Side-chain substitutions in a minibinder against a sigma-70 factor

A surface that mixes exposed hydrocarbon with charged groups poses a double problem: a binder must cover the first without burying the second unpaired. The site studied here, on an RNA polymerase sigma-70 factor from Singulisphaera (Rhodopirellula/Verrucomicrobium family), was of this kind, a largely helical surface with leucines interspersed among arginines and glutamates. All structures were modelled, and every effect on binding should be read as a prediction drawn from them.

Target sequence: MHSSPEEREASKGRGFLSQFLKAERRIFAYILALSPRRSDAEDLFQEASMVMWEKFDEVNPPEDFVAWGCRIAYFKICDYRKVQVRQRVTFSDAMLARMAETLATEAVTRHLDERREALECCLGKLSCRDKDFLVQRLEEGATAQTTAERTGRSVAAVYKAMAKIRRSLCDCVSRTLAMKGRA

The starting binder, a 90-residue miniprotein, was: MSEERRRRYRRRARRLVARARRGDREAAEELKRLFFEILDDEDREGAIRLLAEVVSSSPNSPLLQEVFVFMLLNSGLFFDYRYMRRVLRR

The two are predicted to dock like this:
Amino acid sequence: MHSSPEEREASKGRGFLSQFLKAERRIFAYILALSPRRSDAEDLFQEASMVMWEKFDEVNPPEDFVAWGCRIAYFKICDYRKVQVRQRVTFSDAMLARMAETLATEAVTRHLDERREALECCLGKLSCRDKDFLVQRLEEGATAQTTAERTGRSVAAVYKAMAKIRRSLCDCVSRTLAMKGRA
Amino acid sequence: MSEERRRRYRRRARRLVARARRGDREAAEELKRLFFEILDDEDREGAIRLLAEVVSSSPNSPLLQEVFVFMLLNSGLFFDYRYMRRVLRR
């Protein structure tokens, strides 16, 4: 009770950060699955994260941090969708709600964690050439066009290389999960 | 991506969804591949449209429920560029 305001803010910061670092990947995956553009997903994640920080109560923390964060993200997506209606593919409110309910389940969240671990292993197995290409394509702000310029390839070749790498990673993840048990 | 290409994706998707509802596993596997094709063309709206069509058709269809879960799990995984970049920098 006698902590200074600065000490209370620092304690809240540590409490929030420890839970957020464990959960951020799953919350971002939730937003990404429902976002029309990847850049929108990044913006929505930042907005949701700020709301999560503002609402986090270290005295009464949420029992399920991921579910709580996904609920906040869902409201941000709904607000975003209202702005996007006349410029986007049509989605019914019922369809969006069904998708959000499915994405919020503990089973889907747990499967994302398992697949994330497998993906880390599979990324490590990529050839040096494929890793180097992927690092360049995934650089912040990179586009297919800038990657094509930096690697001396056509834009079409960049899309083909990404598609090949993505298929290879998907196959590897599936094999990895099957070897650990039925996925 | 051209409107004609989007129309071809939509026609293909409708045929595959109808077949998968009838229990055609090959059609279900083709839907998973189509989802990645659309995402590889960087047509995320097209991918979300396909996901929505699979979701709306999934009641009473175990194969379409399997496709739906596949799409959810993999859209959040293989297209999270921030995460993959972080792992590759280790």
């Amino acid at each position: 009770m006698h902590s200074s305001p600065e000490e209370r803010e620092a304690s809240k910061g540590r409490g929030f950060l420890s839970q957020f670092l464990k959960a951020e990947r799953r919350i971002f995956a939730y937003i990404l699955a429902l976002s029309p553009r990847r850049s929108d997903a990044e913006d929505l994640f930042q907005e949701a994260s700020m709301v999560m920080w503002e609402k986090f109560d270290e005295v009464n923390p949420p029992e399920d941090f991921v579910a709580w964060g996904c609920r906040i993200a869902y409201f941000k997506i709904c607000d975003y969708r209202k702005v996007q209606v006349r410029q986007r593919v049509t989605f019914s409110d019922a369809m969006l709600a069904r998708m959000a309910e499915t994405l919020a389940t503990e089973a889907v969240t747990r499967h994302l964690d398992e697949r994330r671990e497998a993906l880390e292993c599979c990324l490590g197995k990529l050839s040096c050439r494929d890793k180097d290409f992927l690092v360049q394509r995934l650089e912040e702000g990179a586009t297919a066009q800038t990657t094509a310029e930096r690697t001396g390839r056509s834009v079409a070749a960049v899309y083909k290389a990404m598609a090949k790498i993505r298929r290879s990673l998907c196959d590897c993840v599936s094999r990895t999960l099957a070897m650990k048990g039925r996925a | 991506m051209s409107e004609e290409r989007r129309r071809r994706y939509r026609r293909r998707a409708r045929r595959l969804v109808a077949r998968a509802r009838r229990g055609d596993r090959e059609a279900a596997e083709e839907l998973k591949r189509l989802f990645f094709e659309i995402l590889d063309d960087e047509d995320r709206e097209g991918a979300i449209r396909l996901l929505a069509e699979v979701v709306s058709s999934s009641p009473n269809s175990p194969l379409l429920q399997e496709v739906f879960v596949f799409m959810l799990l993999n859209s959040g995984l293989f297209f999270d560029y921030r995460y993959m970049r972080r792992v590759l920098r280790r």

Each design was made from, and compared with, the best one so far, termed the template. Residues belong to the binder unless assigned to the target.

1. E45D, I48E, R49E and M84R together seemed to diminish predicted affinity severely. No reliable bound arrangement emerged. In helix 3, E45 and R49 had touched target V89, and I48 had lain against target L34, P36 and F91. M84, in helix 5, had met target L119, L123 and L138. Placing charges against these two nonpolar patches was a plausible cause.

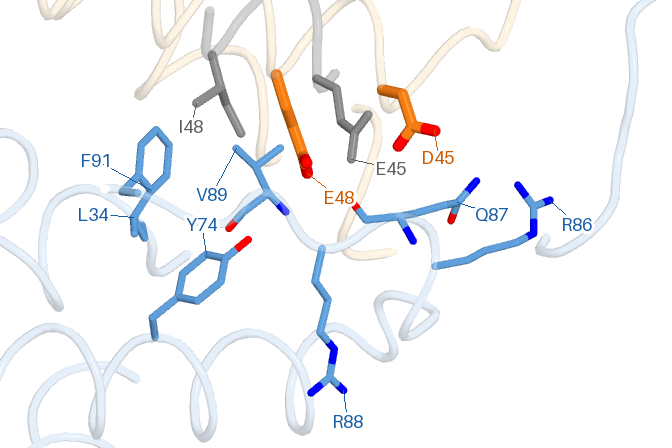
I48E and E45D near target L34, V89 and F91, with old side chains in gray, new ones in orange and target residues in blue. In every panel, a dashed line is a polar contact in that particular model; only those that persist from model to model count as bonds in the text.

2. When L73M, Y81W, Y83E and R85A were introduced, predicted binding declined steeply. The complex could not be modelled with confidence. L73, in helix 4, had rested on target H111, L112 and R115. The other three had donated or accepted hydrogen bonds: Y81 with target R166, Y83 with target E120 and the R116 backbone, and R85 with the target L138 backbone. A glutamate at 83 may also have repelled target E120.

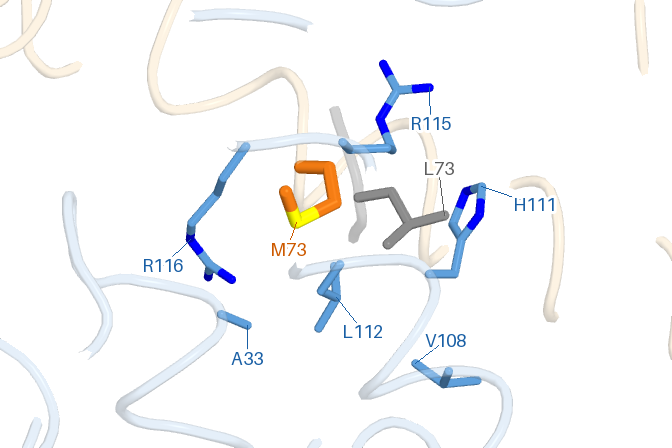
L73M beside target H111, L112 and R115.

3. The D40L, V55W, L73Q, Y83R variant was compared with the template, and its predicted binding was judged far worse. Its placement was uncertain. Leucine could not keep the salt bridge from D40 to target R166, tryptophan may have crowded target R98 and M99, and glutamine made position 73 polar. Arginine at 83 brought positive charge toward target R25 and R116. None could be blamed individually.

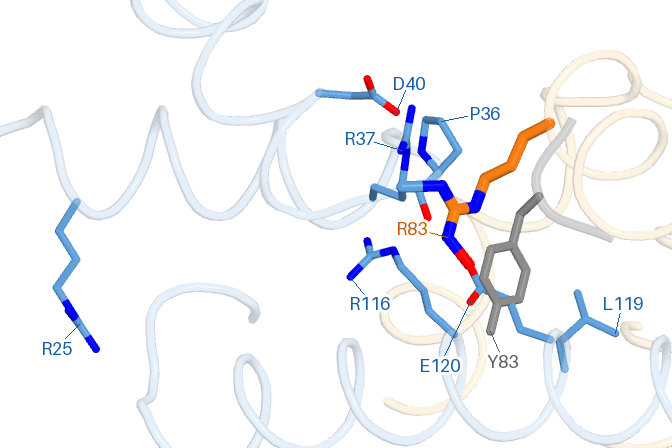
Y83R among target R25, R116, L119 and E120.

4. E45D, F78T, D80N and M84F appeared to weaken predicted affinity greatly. The model gave no dependable pose. E45 had touched target R88 and V89, D80 target F28, and M84 a cluster of target leucines. The loop residue F78 had reached across target L119, L169, C170 and V173, a nonpolar surface that the small, polar threonine was unlikely to cover.

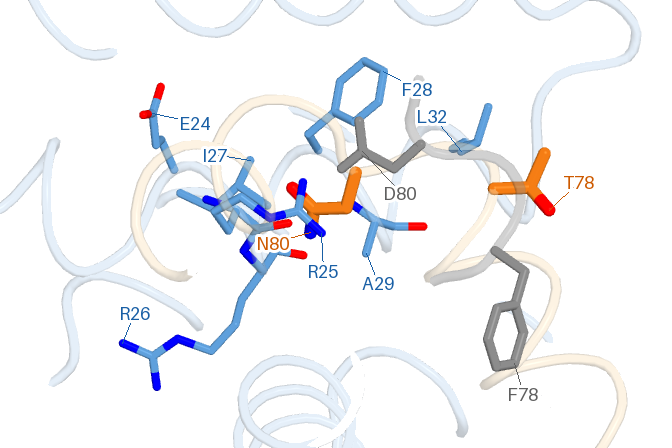
F78T and D80N, laid onto the earlier design's pose, with target R25, F28 and L32.

5. With R49Y and R89K in the template, predicted binding held steady. Tyrosine touched target V89 much as arginine had. K89, in helix 5, did not retain the salt bridge to target E139, and Y83 lost its hydrogen bond to the target R116 backbone. Both interactions therefore looked dispensable, and the template was left unchanged.

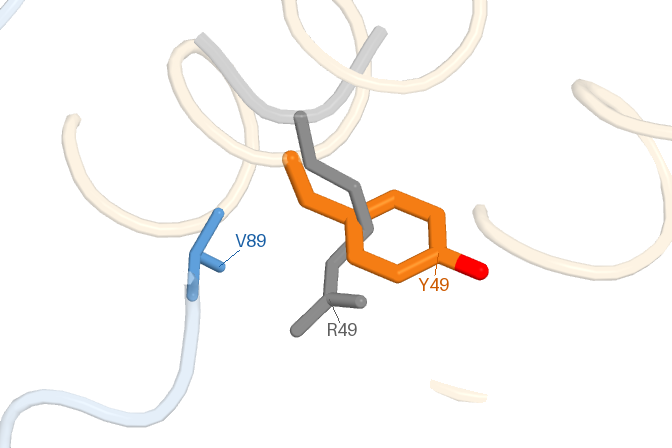
R49Y next to target V89.

6. The variant carrying E42S, I48T, L51A and Y83A was judged a far poorer binder in the prediction. No convincing complex was obtained. Serine gave up the salt bridge from E42 to target R137, while the other substitutions shrank side chains that had covered target F91 (I48), M99 (L51) and L119 (Y83). The combined loss of surface probably mattered.

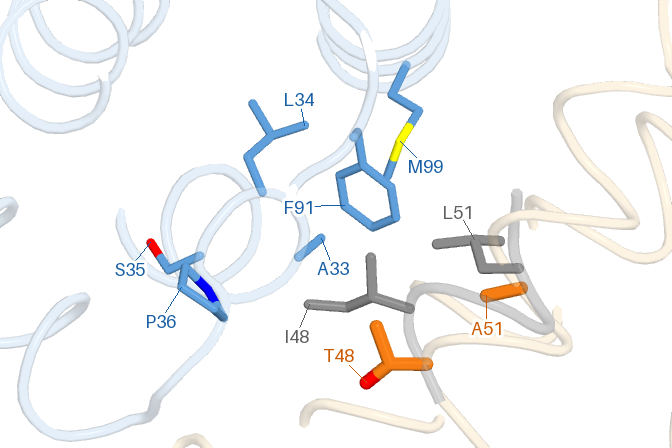
I48T and L51A near target L34, P36, F91 and M99.

7. V55W, N74D, G76V and L88H seemed to reduce predicted affinity sharply. The binder could not be placed reliably. N74 had only grazed target R115, and G76 target A29 and L32, although valine might not have fitted where glycine did. L88 had nestled against target L123, L134 and V135, a poor setting for polar histidine. V55W had now accompanied two lost poses, which was suggestive but not conclusive.

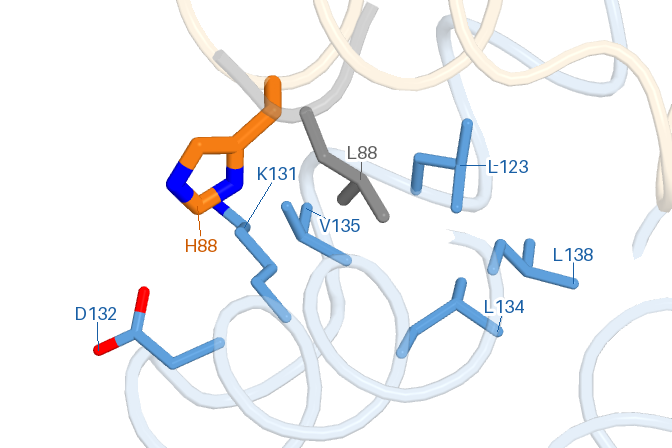
L88H facing target L123, L134 and V135.

8. When E42A, R44E, A52Q and Y83F were introduced, predicted binding declined. The binder shifted on the target. A42 still touched target Y159 but could not pair with target R137. E44 lost arginine's hydrogen bonds to the backbone of target L32 and S35, and Q52 left target F91. F83, lacking the hydroxyl, touched target E120 without bonding to it. The loss of these directional interactions may have allowed the shift.

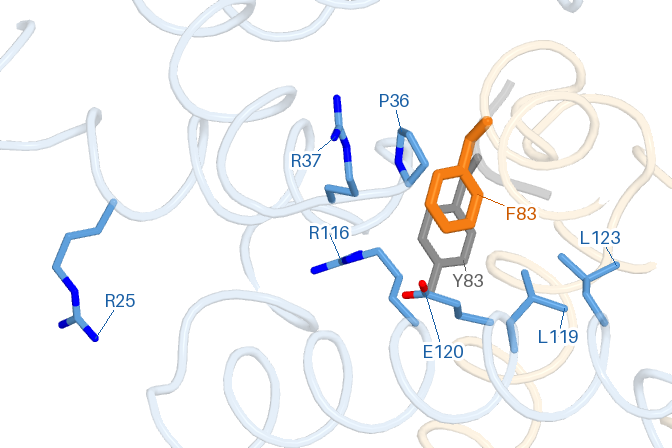
Y83F with target R25, R116, L119 and E120.

9. The D40Y, I48Q, N60D, M84I variant was set against the template, and its predicted binding was judged better. In helix 2, Y40 exchanged a salt bridge for packing along target R166, R167 and C170, while E42 took over the pairing with target R166. Q48 hydrogen-bonded to the backbone of target A33, L34 and S35; unlike isoleucine, an amide can satisfy exposed peptide groups, and it does so without adding charge. I84 stayed against target L123 and L138, and D60 made no lasting contact. The credit could not be apportioned, and all four entered the new template.

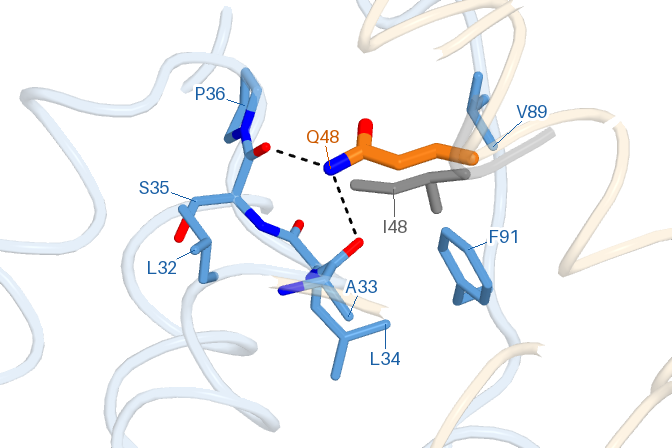
I48Q beside target A33, L34, S35 and F91.

10. F36M and R85M seemed to enhance predicted affinity. M36, in helix 2, only brushed target C170, on which phenylalanine had rested. M85 gave up the hydrogen bond to the target L138 backbone but extended its packing to target V135, as might suit a flexible nonpolar chain. Elsewhere, D80 gained a salt bridge to target R116. The source of the gain was unresolved, and both substitutions were carried into the template.

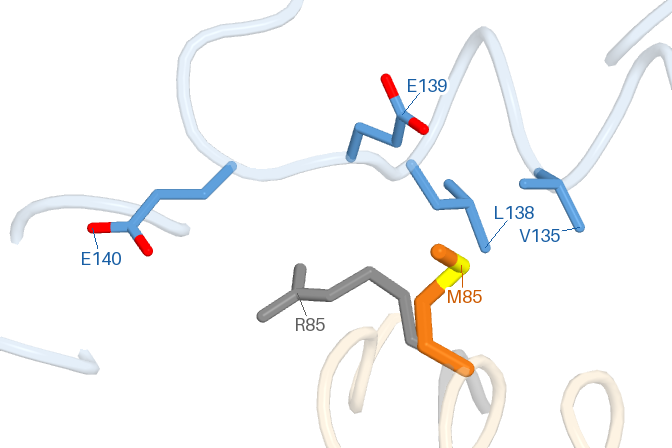
R85M against target V135, L138 and E139.

11. On introduction of R44F and A52F, predicted binding declined. F52 reached target V89 and M95 as well as F91, and F44 lay on target P36 and R38. However, the hydrogen bonds from position 44 to the backbone of target L32 and S35 disappeared, as did that from Q48 to target A33. Added aromatic packing apparently did not make up for them.

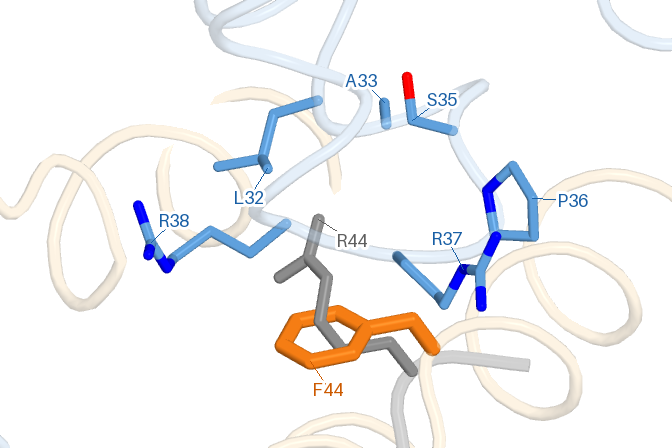
R44F near target L32, S35, P36 and R38.

12. The R44H, R49S variant was likewise compared with the template, and its computed binding was judged worse. H44 merely skimmed target P36 and R38, without arginine's backbone hydrogen bonds. Position 49 made only slight contact with target V89 before and after, and had tolerated tyrosine earlier, so the shorter reach of histidine at 44 was the likelier cause.

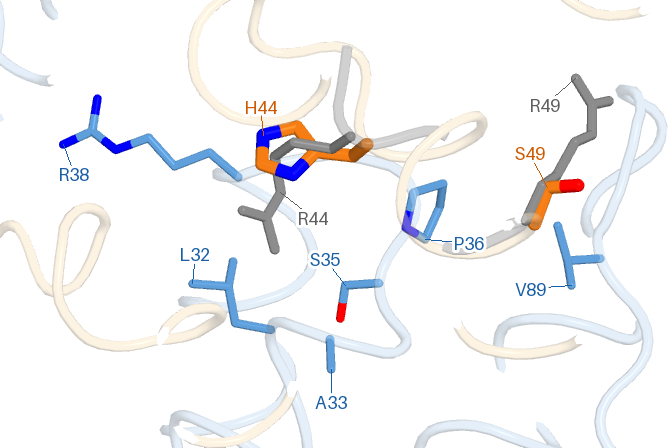
R44H and R49S with target L32, S35, P36, R38 and V89.

13. V55A and M85R appeared to leave predicted affinity intact. A55 lost contact with target M99 but still touched target M95, and kept its backbone hydrogen bond to target R98, which needs no particular side chain. R85 recovered the hydrogen bond to target L138 at the expense of packing on target V135. Unless the two effects cancelled, methionine at 85 was not essential to the earlier gain. The template was retained.

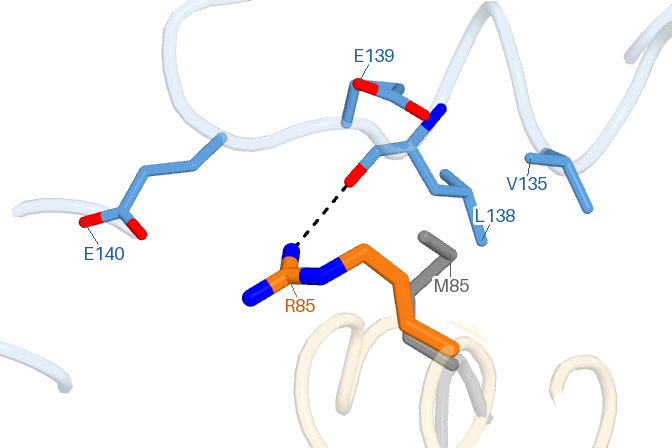
M85R alongside target V135, L138 and E139.

14. When Y40F, F68M, N74K and F78L were introduced, predicted binding fell steeply. F40 kept most of tyrosine's packing, losing only target A163. M68, in helix 4, still met target T102 but no longer R98 or M99, and K74 placed a positive charge near target R115. L78 scarcely reached target C170 and left target L119 and L169 behind. The salt bridge from E42 to target R137 also broke. Lost aromatic coverage and charge repulsion could both have contributed.

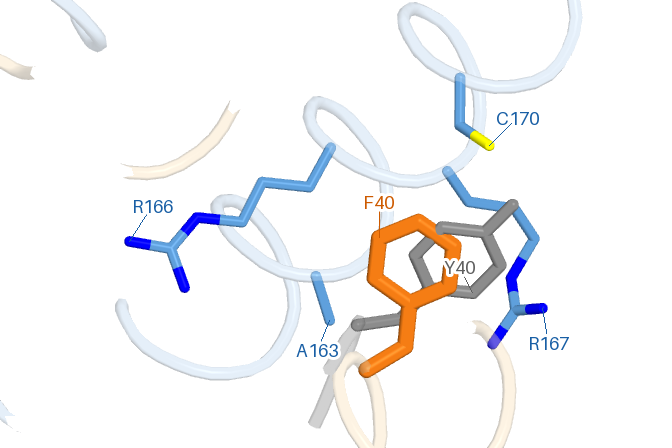
Y40F against target A163, R166, R167 and C170.

15. The variant with R44S and F79L was judged worse than the template in predicted binding. S44 formed a hydrogen bond to the backbone of target P36, in place of arginine's bonds to target L32 and S35. The loop residue at 79 touched target L32 instead of R166. The result again pointed to a need for arginine's length at 44, although F79L may have shared the cost.

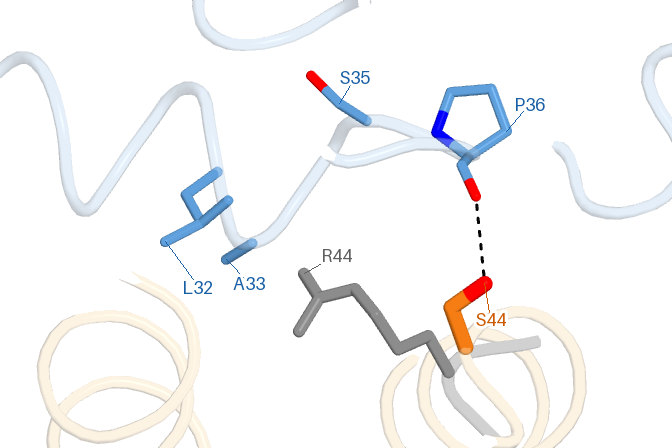
R44S near target L32, S35 and P36.

16. Q48I and D80L seemed to diminish predicted affinity severely. No trustworthy pose remained. Isoleucine could not reproduce the hydrogen bond from Q48 to the target A33 backbone, nor leucine the salt bridge from D80 to target R116. Since the starting binder had adopted a pose with I48, the loss of aspartate was the stronger suspect, though it was not tested alone.

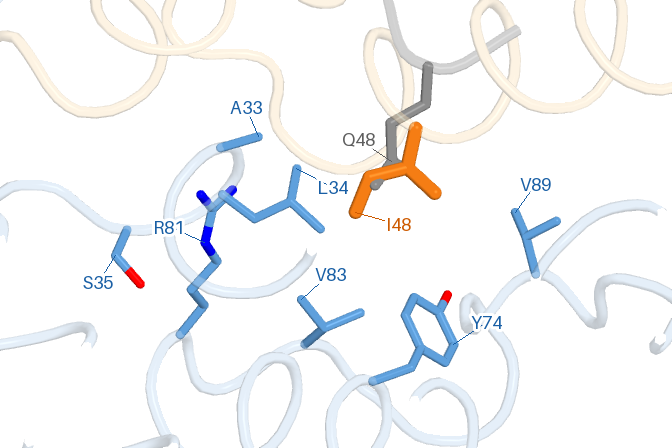
Q48I with target A33, L34, S35 and V89.

Design 10 was the best overall, combining F36M, D40Y, I48Q, N60D, M84I and R85M. Its interface was modelled with confidence, and it was predicted to bind far better than the starting binder.

Final sequence: MSEERRRRYRRRARRLVARARRGDREAAEELKRLFMEILYDEDREGAQRLLAEVVSSSPDSPLLQEVFVFMLLNSGLFFDYRYIMRVLRR

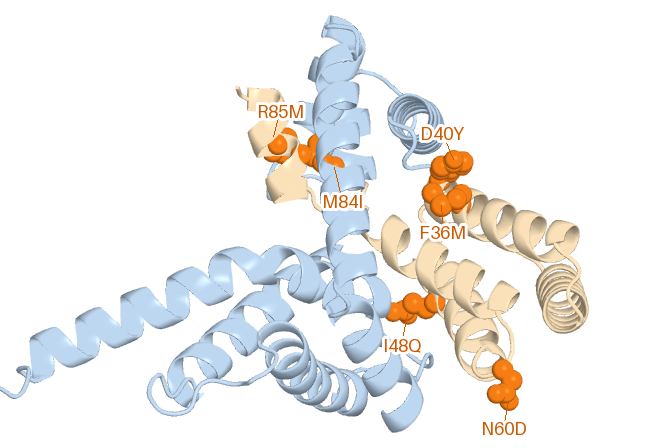
The final complex, with the target in pale blue, the binder in pale orange and side chains that differ from the start as orange spheres.

The predictions favored a binder that combined broad nonpolar coverage with a few well-placed polar groups, although substitutions were always made together and individual assignments remain inferences. Coverage came from aromatic rings at 40, 68 and 78, the last against target L119, L169 and C170. Aliphatic side chains served at 51, 72 and 73, and at 84 and 88 around target L123.

Among polar groups, the clearest preference was for arginine at 44, bonded to the backbone of target L32 and S35; every design replacing it fared worse. The favored arrangement also had glutamine at 48 beside the same stretch of backbone, tyrosines at 81 and 83 bonded to target R166 and E120, and acids at 42 and 80 paired with target arginines. Positions 49 and 89 appeared permissive, as did methionine or arginine at 85 and valine or alanine at 55. The predictions argued against charge at 48 or 84, tryptophan at 55, a smaller side chain at 78, the loss of Y83 or D80, and positive charge beside target R115.